Mutating a minibinder against a Dyadobacter response regulator

The target is a response regulator from Dyadobacter, or possibly one domain of it.

Target sequence: MFYLFNNHINGTIFKEVRFTQPVTLPLNFMMKICIIDDERICSFLAQKLIKKLVPDSQISHFSNGQEAIDFIAQHRSIVWSLPELIFLDINMPITNGWDFLDILQELKISNYHPLIYISSSSQDVNDIEKAKTYSSVRGYLCKPLTPLMLERILDNTSHNCVC

Starting minibinder: SLKNKKKVKEFKEAMKRAYIQLKALLGEEKAEKHGNASSTGQYDVLIELFPEDPDFIEIVKEYKEMFKKVKKRMNQ

Folding the sequences together gives this model.
């Protein structure tokens, strides 16, 4: 299932939301959420927003894909300590978002299947179509991360509209 | 320079994108007031969005210095 979040078309957000299988996160676990983004203001505000909406979350932030990969590789022996939800920017220095996805797949970490949302400042059709080729990518978000997007993402595990 | 002008434009665009998040965090009135400050380079007003957060203060100060450089060249 692939989610497309955008903020266009006459001020109305049209969202393509399809679920083949809901993903349920245990309510008794502290959710580990990761932002991989080099844009300082929007990533700062996204962290504040996530903390407001999910006060018990553990939030981590990396300014590039390499820092994020290094963290994941270092902690791979304890999968439950790894991020469960990742907001991934495409355009980053050093290791971009596409490189991150490729490297993560090649690490082949057993039983580690995070929900990954690509986050971009544009709705380039080529980037959206490329994102769909990655089975690890759950959706594509047009920046910024909003309360509505976050609520939809978090609600999708138990209360999705597939039914 | 053109490099500094591009960075100021990128900052203004980032602040426009941030308006929705600022409204959700701080309310519409405060988001509008401080959004206007970012558009006109009033970064001392902008710091008051999160006045006790050193990371935010550092971010705003960095952009303030870039804005000063662009404004100085426009007056030449």
């Amino acid at each position: 299932m692939f989610y497309l979040f955008n903020n266009h078309i006459n001020g109305t957000i049209f969202k393509e939301v399809r679920f083949t299988q809901p993903v349920t996160l245990p309510l008794n676990f502290m959710m580990k959420i990761c932002i991989i983004d080099d844009e300082r203001i929007c990533s700062f505000l996204a962290q504040k927003l996530i903390k407001k909406l999910v006060p018990d979350s553990q939030i981590s932030h990396f300014s590039n894909g390499q820092e994020a990969i290094d963290f994941i590789a270092q902690h791979r022996s304890i999968v439950w300590s790894l991020p469960e939800l990742i907001f991934l920017d495409i355009n980053m220095p050093i290791t971009n978002g596409w490189d991150f996805l490729d490297i993560l797949q090649e690490l082949k970490i057993s039983n580690y299947h995070p929900l990954i949302y690509i986050s971009s400042s544009s709705q380039d059709v080529n980037d959206i179509e490329k994102a769909k080729t990655y089975s690890s990518v759950r959706g594509y978000l047009c920046k910024p991360l909003t309360p509505l997007m976050l609520e939809r993402i978090l609600d999708n595990t138990s209360h999705n509209c597939v039914c | 320079s053109l490099k500094n002008k591009k960075k100021v434009k990128e900052f203004k665009e980032a602040m426009k994108r941030a308006y929705i998040q600022l409204k959700a965090l701080l309310g519409e009135e405060k988001a509008e007031k401080h959004g206007n400050a970012s558009s006109t380079g009033q970064y001392d007003v902008l710091i008051e969005l999160f006045p006790e957060d050193p990371d935010f203060i550092e971010i705003v100060k960095e952009y303030k210095e870039m804005f000063k450089k662009v404004k100085k060249r426009m007056n030449q």

All structures and binding outcomes described here are computed predictions, with no experimental measurement behind them.

The first mutant carries T40V, in helix 3 of the binder, and its predicted affinity improves on that of the starting design. Neither threonine nor valine makes lasting contact with the target here, so the benefit appears indirect. Elsewhere, binder Y63 gains hydrogen bonds to the backbone of target R40 and I41, and binder F50 exchanges contact with target L45 for K48. This mutant becomes the template, the best design so far, on which new mutations are made and against which they are judged.

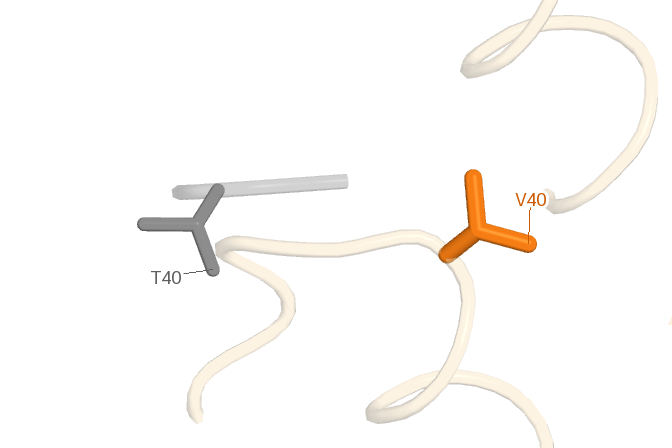
T40V, with the old binder laid onto the new pose and no target residue near enough to draw; close-ups show old side chains in gray, new ones in orange and target residues in blue. Each close-up shows one of several predicted models, with close polar atoms joined by dashes; a bond that most other predictions lack is treated as absent in the text.

Q21R/L25I/L46E/Y63R is predicted to strongly disfavor complex formation. In the template, binder Q21 and L25 of helix 1 cover target L45 and L49, with Q21 also hydrogen bonding to the target backbone. Binder Y63 of helix 4 rests against target I41, which binder L46 just grazes. The mutant cannot be placed reliably on the target. New charges beside largely nonpolar surfaces are a plausible cause, but no single mutation can be blamed.

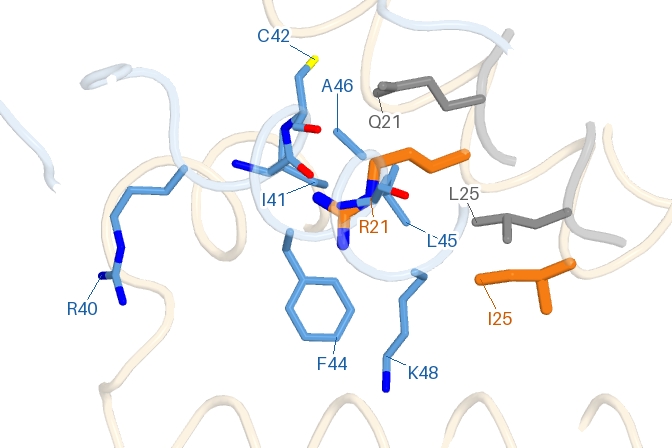
Q21R and L25I overlaid on the template's pose, with target residues including C42, L45 and K48.

Once E58W is in helix 4, affinity is expected to be much lower. The glutamate forms a salt bridge with target R40, whereas tryptophan can only lie against the arginine. Binder A18, L22 and F50 also lose their respective contacts with target I41, L45 and F44. The large ring apparently fails to make up for the charge pair, and it may disturb the fit nearby.

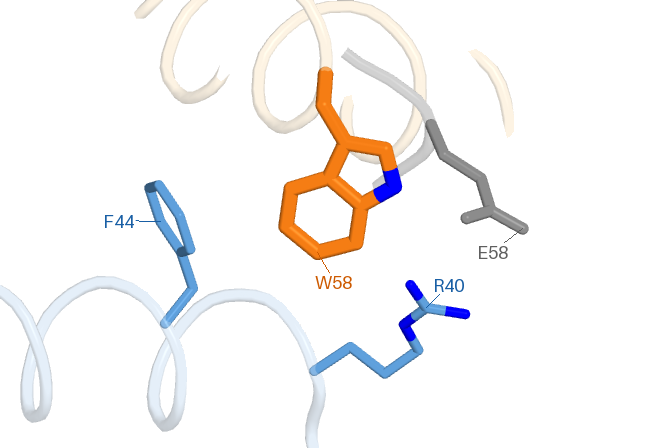
E58W beside target R40 and F44.

The computed outcome of F50Y, in a binder loop, is a large loss of binding. Tyrosine touches target F44 and K48 just as phenylalanine does, so the local contacts do not explain the result. Farther away, binder A14 gains contact with target E39, but binder A18 leaves target I41, and target R40 loses both its salt bridge to binder E58 and its backbone hydrogen bond to binder Y63. In this template, the cost may lie in those wider adjustments.

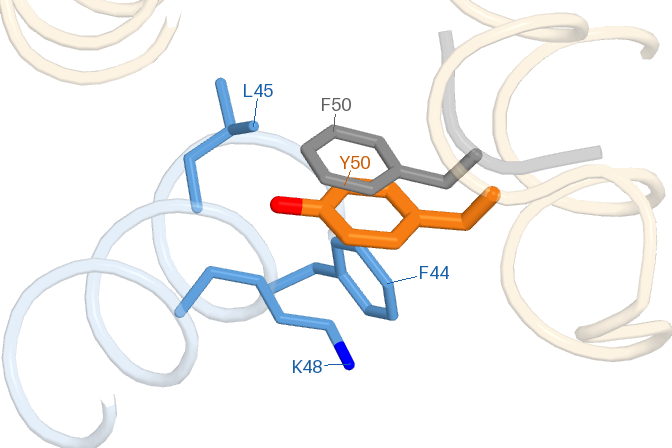
F50Y with target F44, L45 and K48.

D53P, also in a binder loop, is estimated to boost binding. Proline keeps the aspartate's contact with target F44 but gives up its salt bridge to target K48. Binder Y43 and L46 now settle against target I41 as binder A18 leaves it. Binder A24 gains a backbone hydrogen bond to target K52, while binder Q21 parts from target C42. Since a salt bridge is lost, the gain plausibly comes from this reseating of the binder. D53P joins T40V in the template.

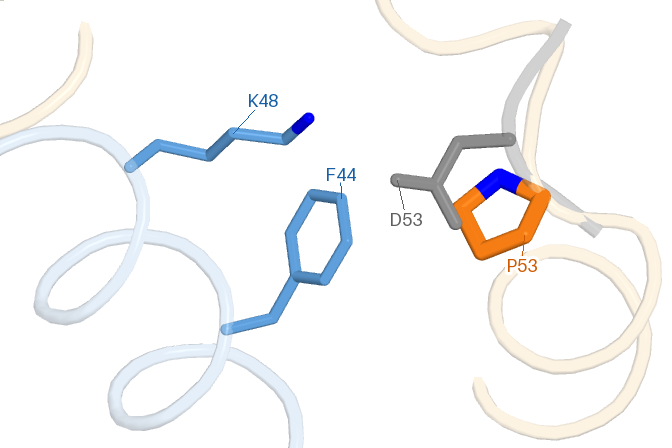
D53P next to target F44 and K48.

Q21L greatly weakens the predicted interaction. The glutamine lies against target L45 and P144 and hydrogen bonds to the backbone of target L145. Leucine has no side-chain group to make that bond, and the mutant finds no dependable binding position. With the neighbors it has in this template, the glutamine may be needed to position helix 1.

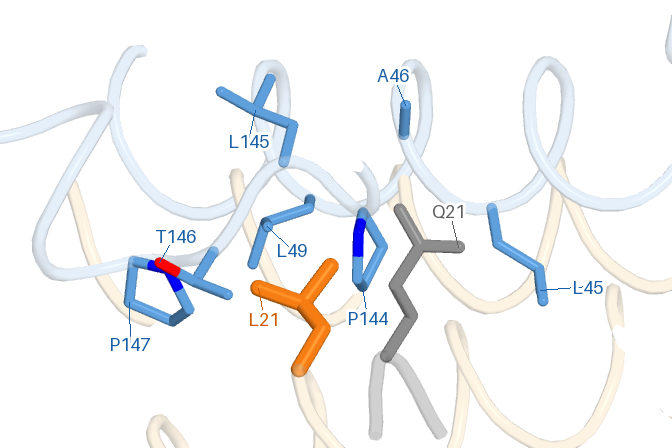
Q21L superimposed on the template's pose, near target L45, L49, P144 and L145.

For L46E, in helix 3, predicted affinity declines steeply from that of the template. The leucine meets target I41, one hydrocarbon side chain against another, and with glutamate no well-defined complex emerges. A likely reason is the cost of stripping water from a carboxylate to set it beside an isoleucine, which offers no charge in return.

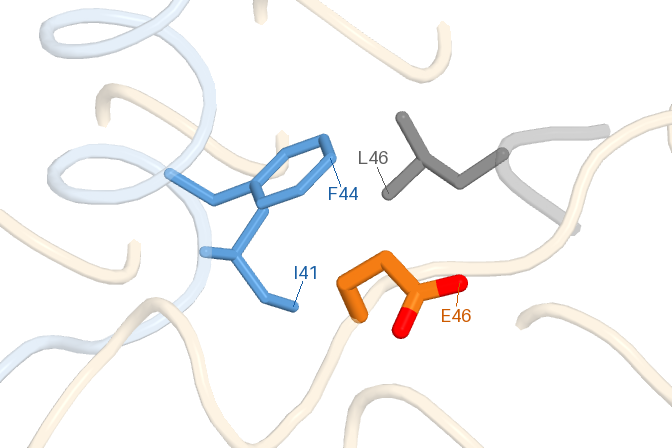
L46E laid onto the template's pose, with target I41 and F44.

R17E/L22Y/L25H/F50L is modelled as heavily disfavoring complex formation. All the replaced residues touch the target in the template: binder R17 lies on target K143 and P144, while binder L22, L25 and F50 gather around target L45. The mutant reverses a charge and reshapes that nonpolar cluster at the same time. Its placement is too uncertain to read contacts from, and the individual effects cannot be separated.

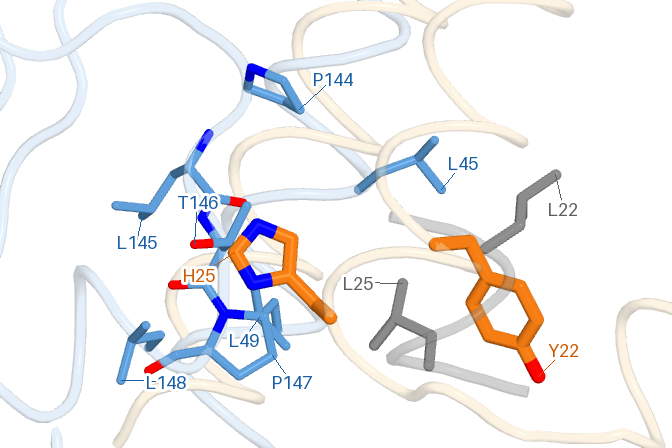
L25H and L22Y on the template's pose, with target residues including L45, L49 and P147.

With R17Q in helix 1, affinity is expected to be far lower. The arginine reaches the target loop at K143 and P144, but the shorter glutamine holds no consistent contact, and the binder shifts on the target. Arginine has no salt bridge here, so its value in this template may be its reach and the packing surface of its long side chain.

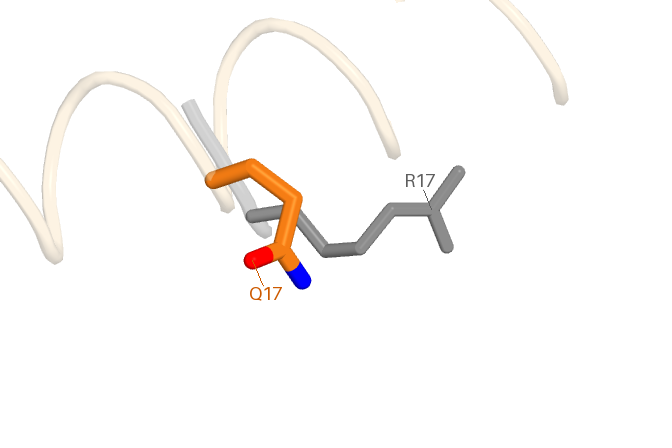
R17Q, with the old binder laid onto the new pose and no target residue within drawing range.

The predicted outcome of Y63T is no real change in binding. Tyrosine hydrogen bonds to the backbone of target D38 and R40 and leans on target R40 and I41, while threonine retains only the I41 contact. Binder M15 also leaves target I41, but binder R17 gains a salt bridge with target E39, which may offset the losses. The template keeps its tyrosine.

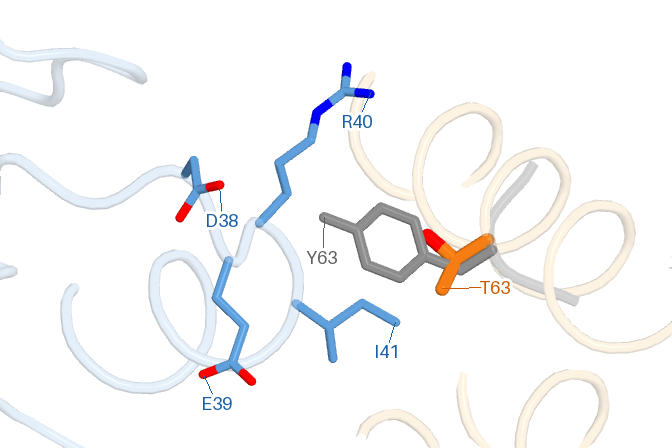
Y63T alongside target D38, E39, R40 and I41.

Y43N, in helix 3, is estimated to diminish binding sharply. The tyrosine is among the binder side chains surrounding target I41, and the asparagine mutant has no convincing bound arrangement. A small polar amide probably cannot cover the isoleucine as an aromatic ring does, a reading consistent with L46E.

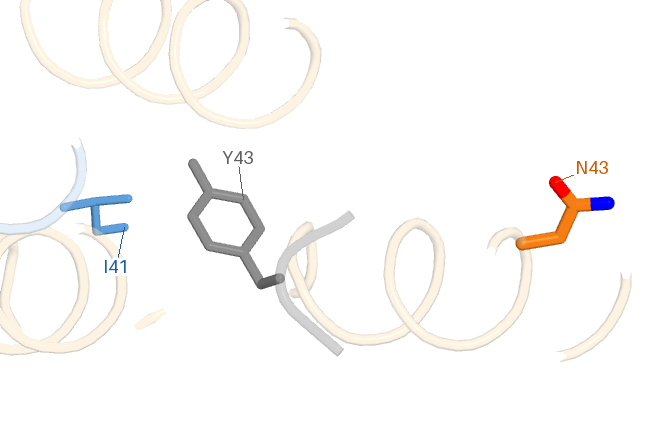
Y43N overlaid on the template's pose beside target I41.

L25Q substantially weakens the modelled interaction. The leucine sits against L45, K48 and L49 on the target helix, and its backbone hydrogen bonds to target K52. With glutamine, the binder has no clear position on the target. Because glutamine has the same backbone atoms, the loss more likely reflects a polar side chain on a surface formed by leucines and the hydrocarbon stem of a lysine.

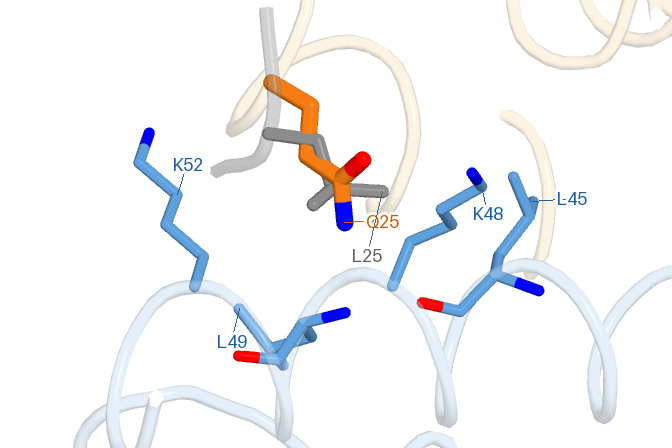
L25Q on the template's pose, facing target L45, K48, L49 and K52.

For Y63F, predicted affinity falls far below that of the template. Removing the hydroxyl removes the side chain's means of hydrogen bonding to the backbone of target D38 and R40, and no reliable complex is found. Yet threonine loses those bonds without penalty, so they cannot be the whole explanation. A large ring may be acceptable near this backbone only when it has a polar tip, though the contacts leave the question open.

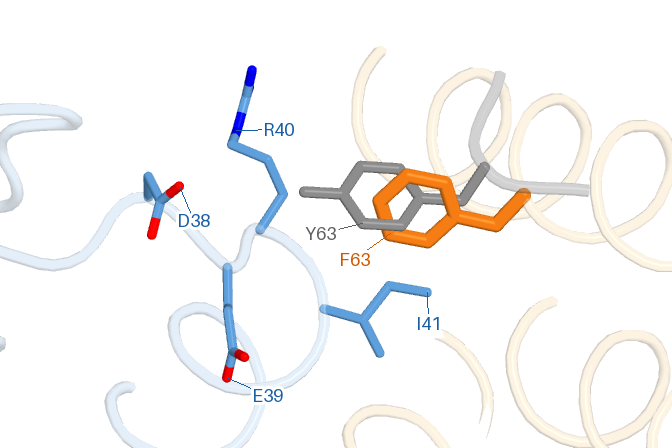
Y63F with target D38, E39, R40 and I41.

Q21L/L25I/F50Y/P53E is predicted to favor complex formation. Binder L21 gives up the glutamine's hydrogen bond but keeps its contacts with target L45 and P144 and adds target C42. Binder I25 and Y50 preserve the contacts of the residues they replace. Binder E53 stays on target F44 and restores a salt bridge to target K48, and binder Y63 gains contact with target E39.

Q21L and F50Y are each strongly unfavorable alone in the templates where they are tried, so their effects evidently depend on their neighbors. Broader nonpolar packing and the recovered charge pair may work together, but no mutant isolates the source of the gain. All four mutations enter the template.

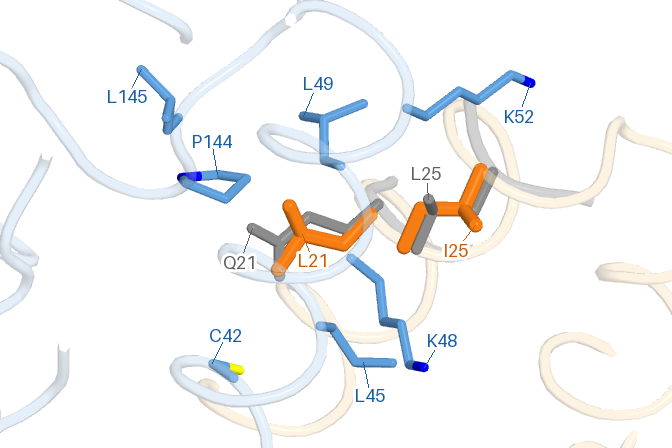
Q21L and L25I among target C42, L45, K48, L49, K52, P144 and L145.

Once R17Q/L21S/I25L/P51D is in the sequence, affinity is expected to be about the same. Binder S21 touches only target L45, giving up target C42 and P144, and binder L22 loses target L45. Binder L25 matches the isoleucine's contacts, and binder position 51 has no lasting contact as either residue. Unlike in the single mutant, binder Q17 stays on target K143 and P144, and it adds a hydrogen bond to target S121 that perhaps balances the lost packing. The template is kept.

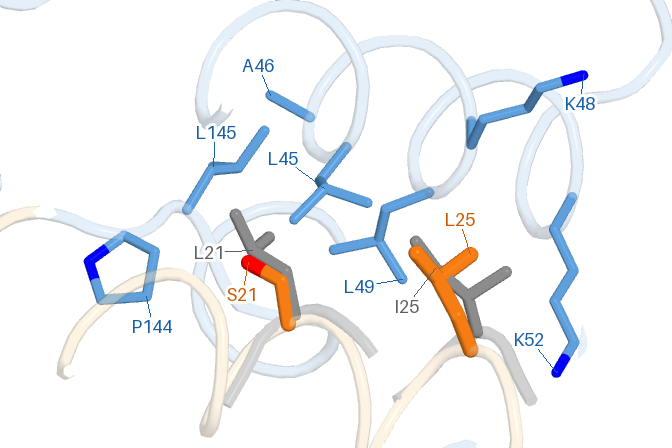
I25L and L21S with target residues including L45, L49, K52 and P144.

The computed outcome of E62V, in helix 4, is a severe loss of binding. The glutamate only brushes target R40 in the template, yet the valine mutant cannot be positioned with any certainty. So slight a contact does not account for the result. Longer-range attraction may matter, since binder E62 forms a salt bridge with that arginine in the starting design.

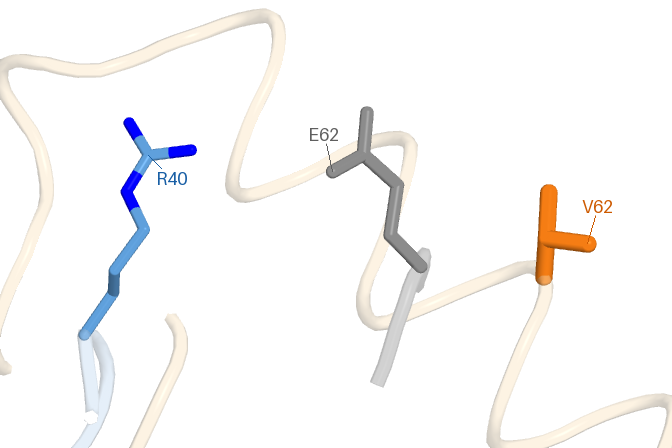
E62V superimposed on the template's pose near target R40.

M15I/E53D/F56Y/E62K is estimated to diminish binding greatly. Binder positions 15, 56 and 46 all lose contact with target I41, although binder I59 gains it. The shorter binder D53 only skims target F44 and makes no salt bridge to target K48, and binder K62 brings a positive charge close to target R40. Binder A24 also loses its hydrogen bond to target K52. Poorer packing and charge repulsion could both contribute, in unknown shares, and the mutations are not kept.

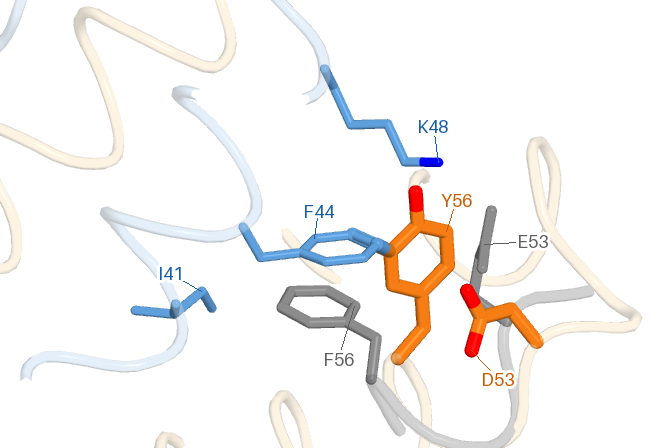
F56Y and E53D with target I41, F44 and K48.

The best design overall is Q21L/L25I/T40V/F50Y/D53E relative to the start, with position 53 passing through proline on the way. It is predicted to bind far better than the starting design, and its interface is modelled with confidence.

Final sequence: SLKNKKKVKEFKEAMKRAYILLKAILGEEKAEKHGNASSVGQYDVLIELYPEEPDFIEIVKEYKEMFKKVKKRMNQ

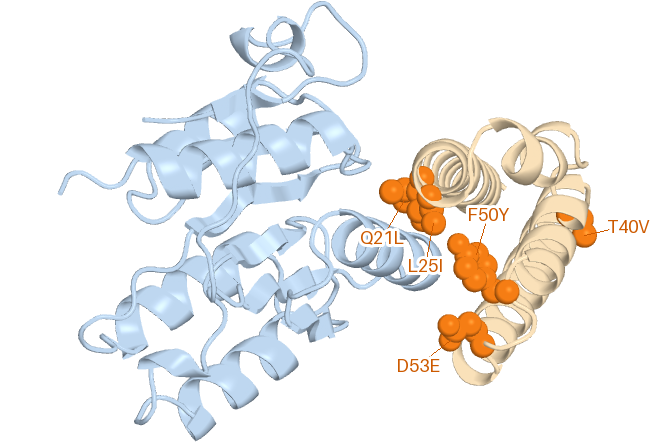
The whole final complex, with the target in pale blue, the binder in pale orange and side chains that differ from the start as orange spheres.

The predictions favor a binder that covers the nonpolar face of the target helix at I41, F44, L45 and L49. Binder M15, Y43, L46, F56, V60 and Y63 surround target I41 with aliphatic and aromatic side chains. Binder L21, L22, I25 and Y50 cover target L45, and either leucine or isoleucine serves at position 25. Leucine at 21 and tyrosine at 50 are favored only as part of the set that includes I25 and E53, so they are best carried over together. Valine is preferred to threonine at binder position 40, although it makes no direct contact.

Around this core, the favored design has glutamate at binder position 53 to pair with target K48, and it keeps glutamates at 58 and 62 on the helix facing target R40. A long side chain at binder position 17 reaches target K143 and P144, with arginine more dependable than glutamine. Binder position 63 accepts tyrosine or threonine but not phenylalanine. The predictions argue against asparagine at binder position 43, glutamine at 25 or glutamate at 46, each of which puts a polar group into the nonpolar core, and against replacing the acidic residues near target R40 with nonpolar or positively charged ones.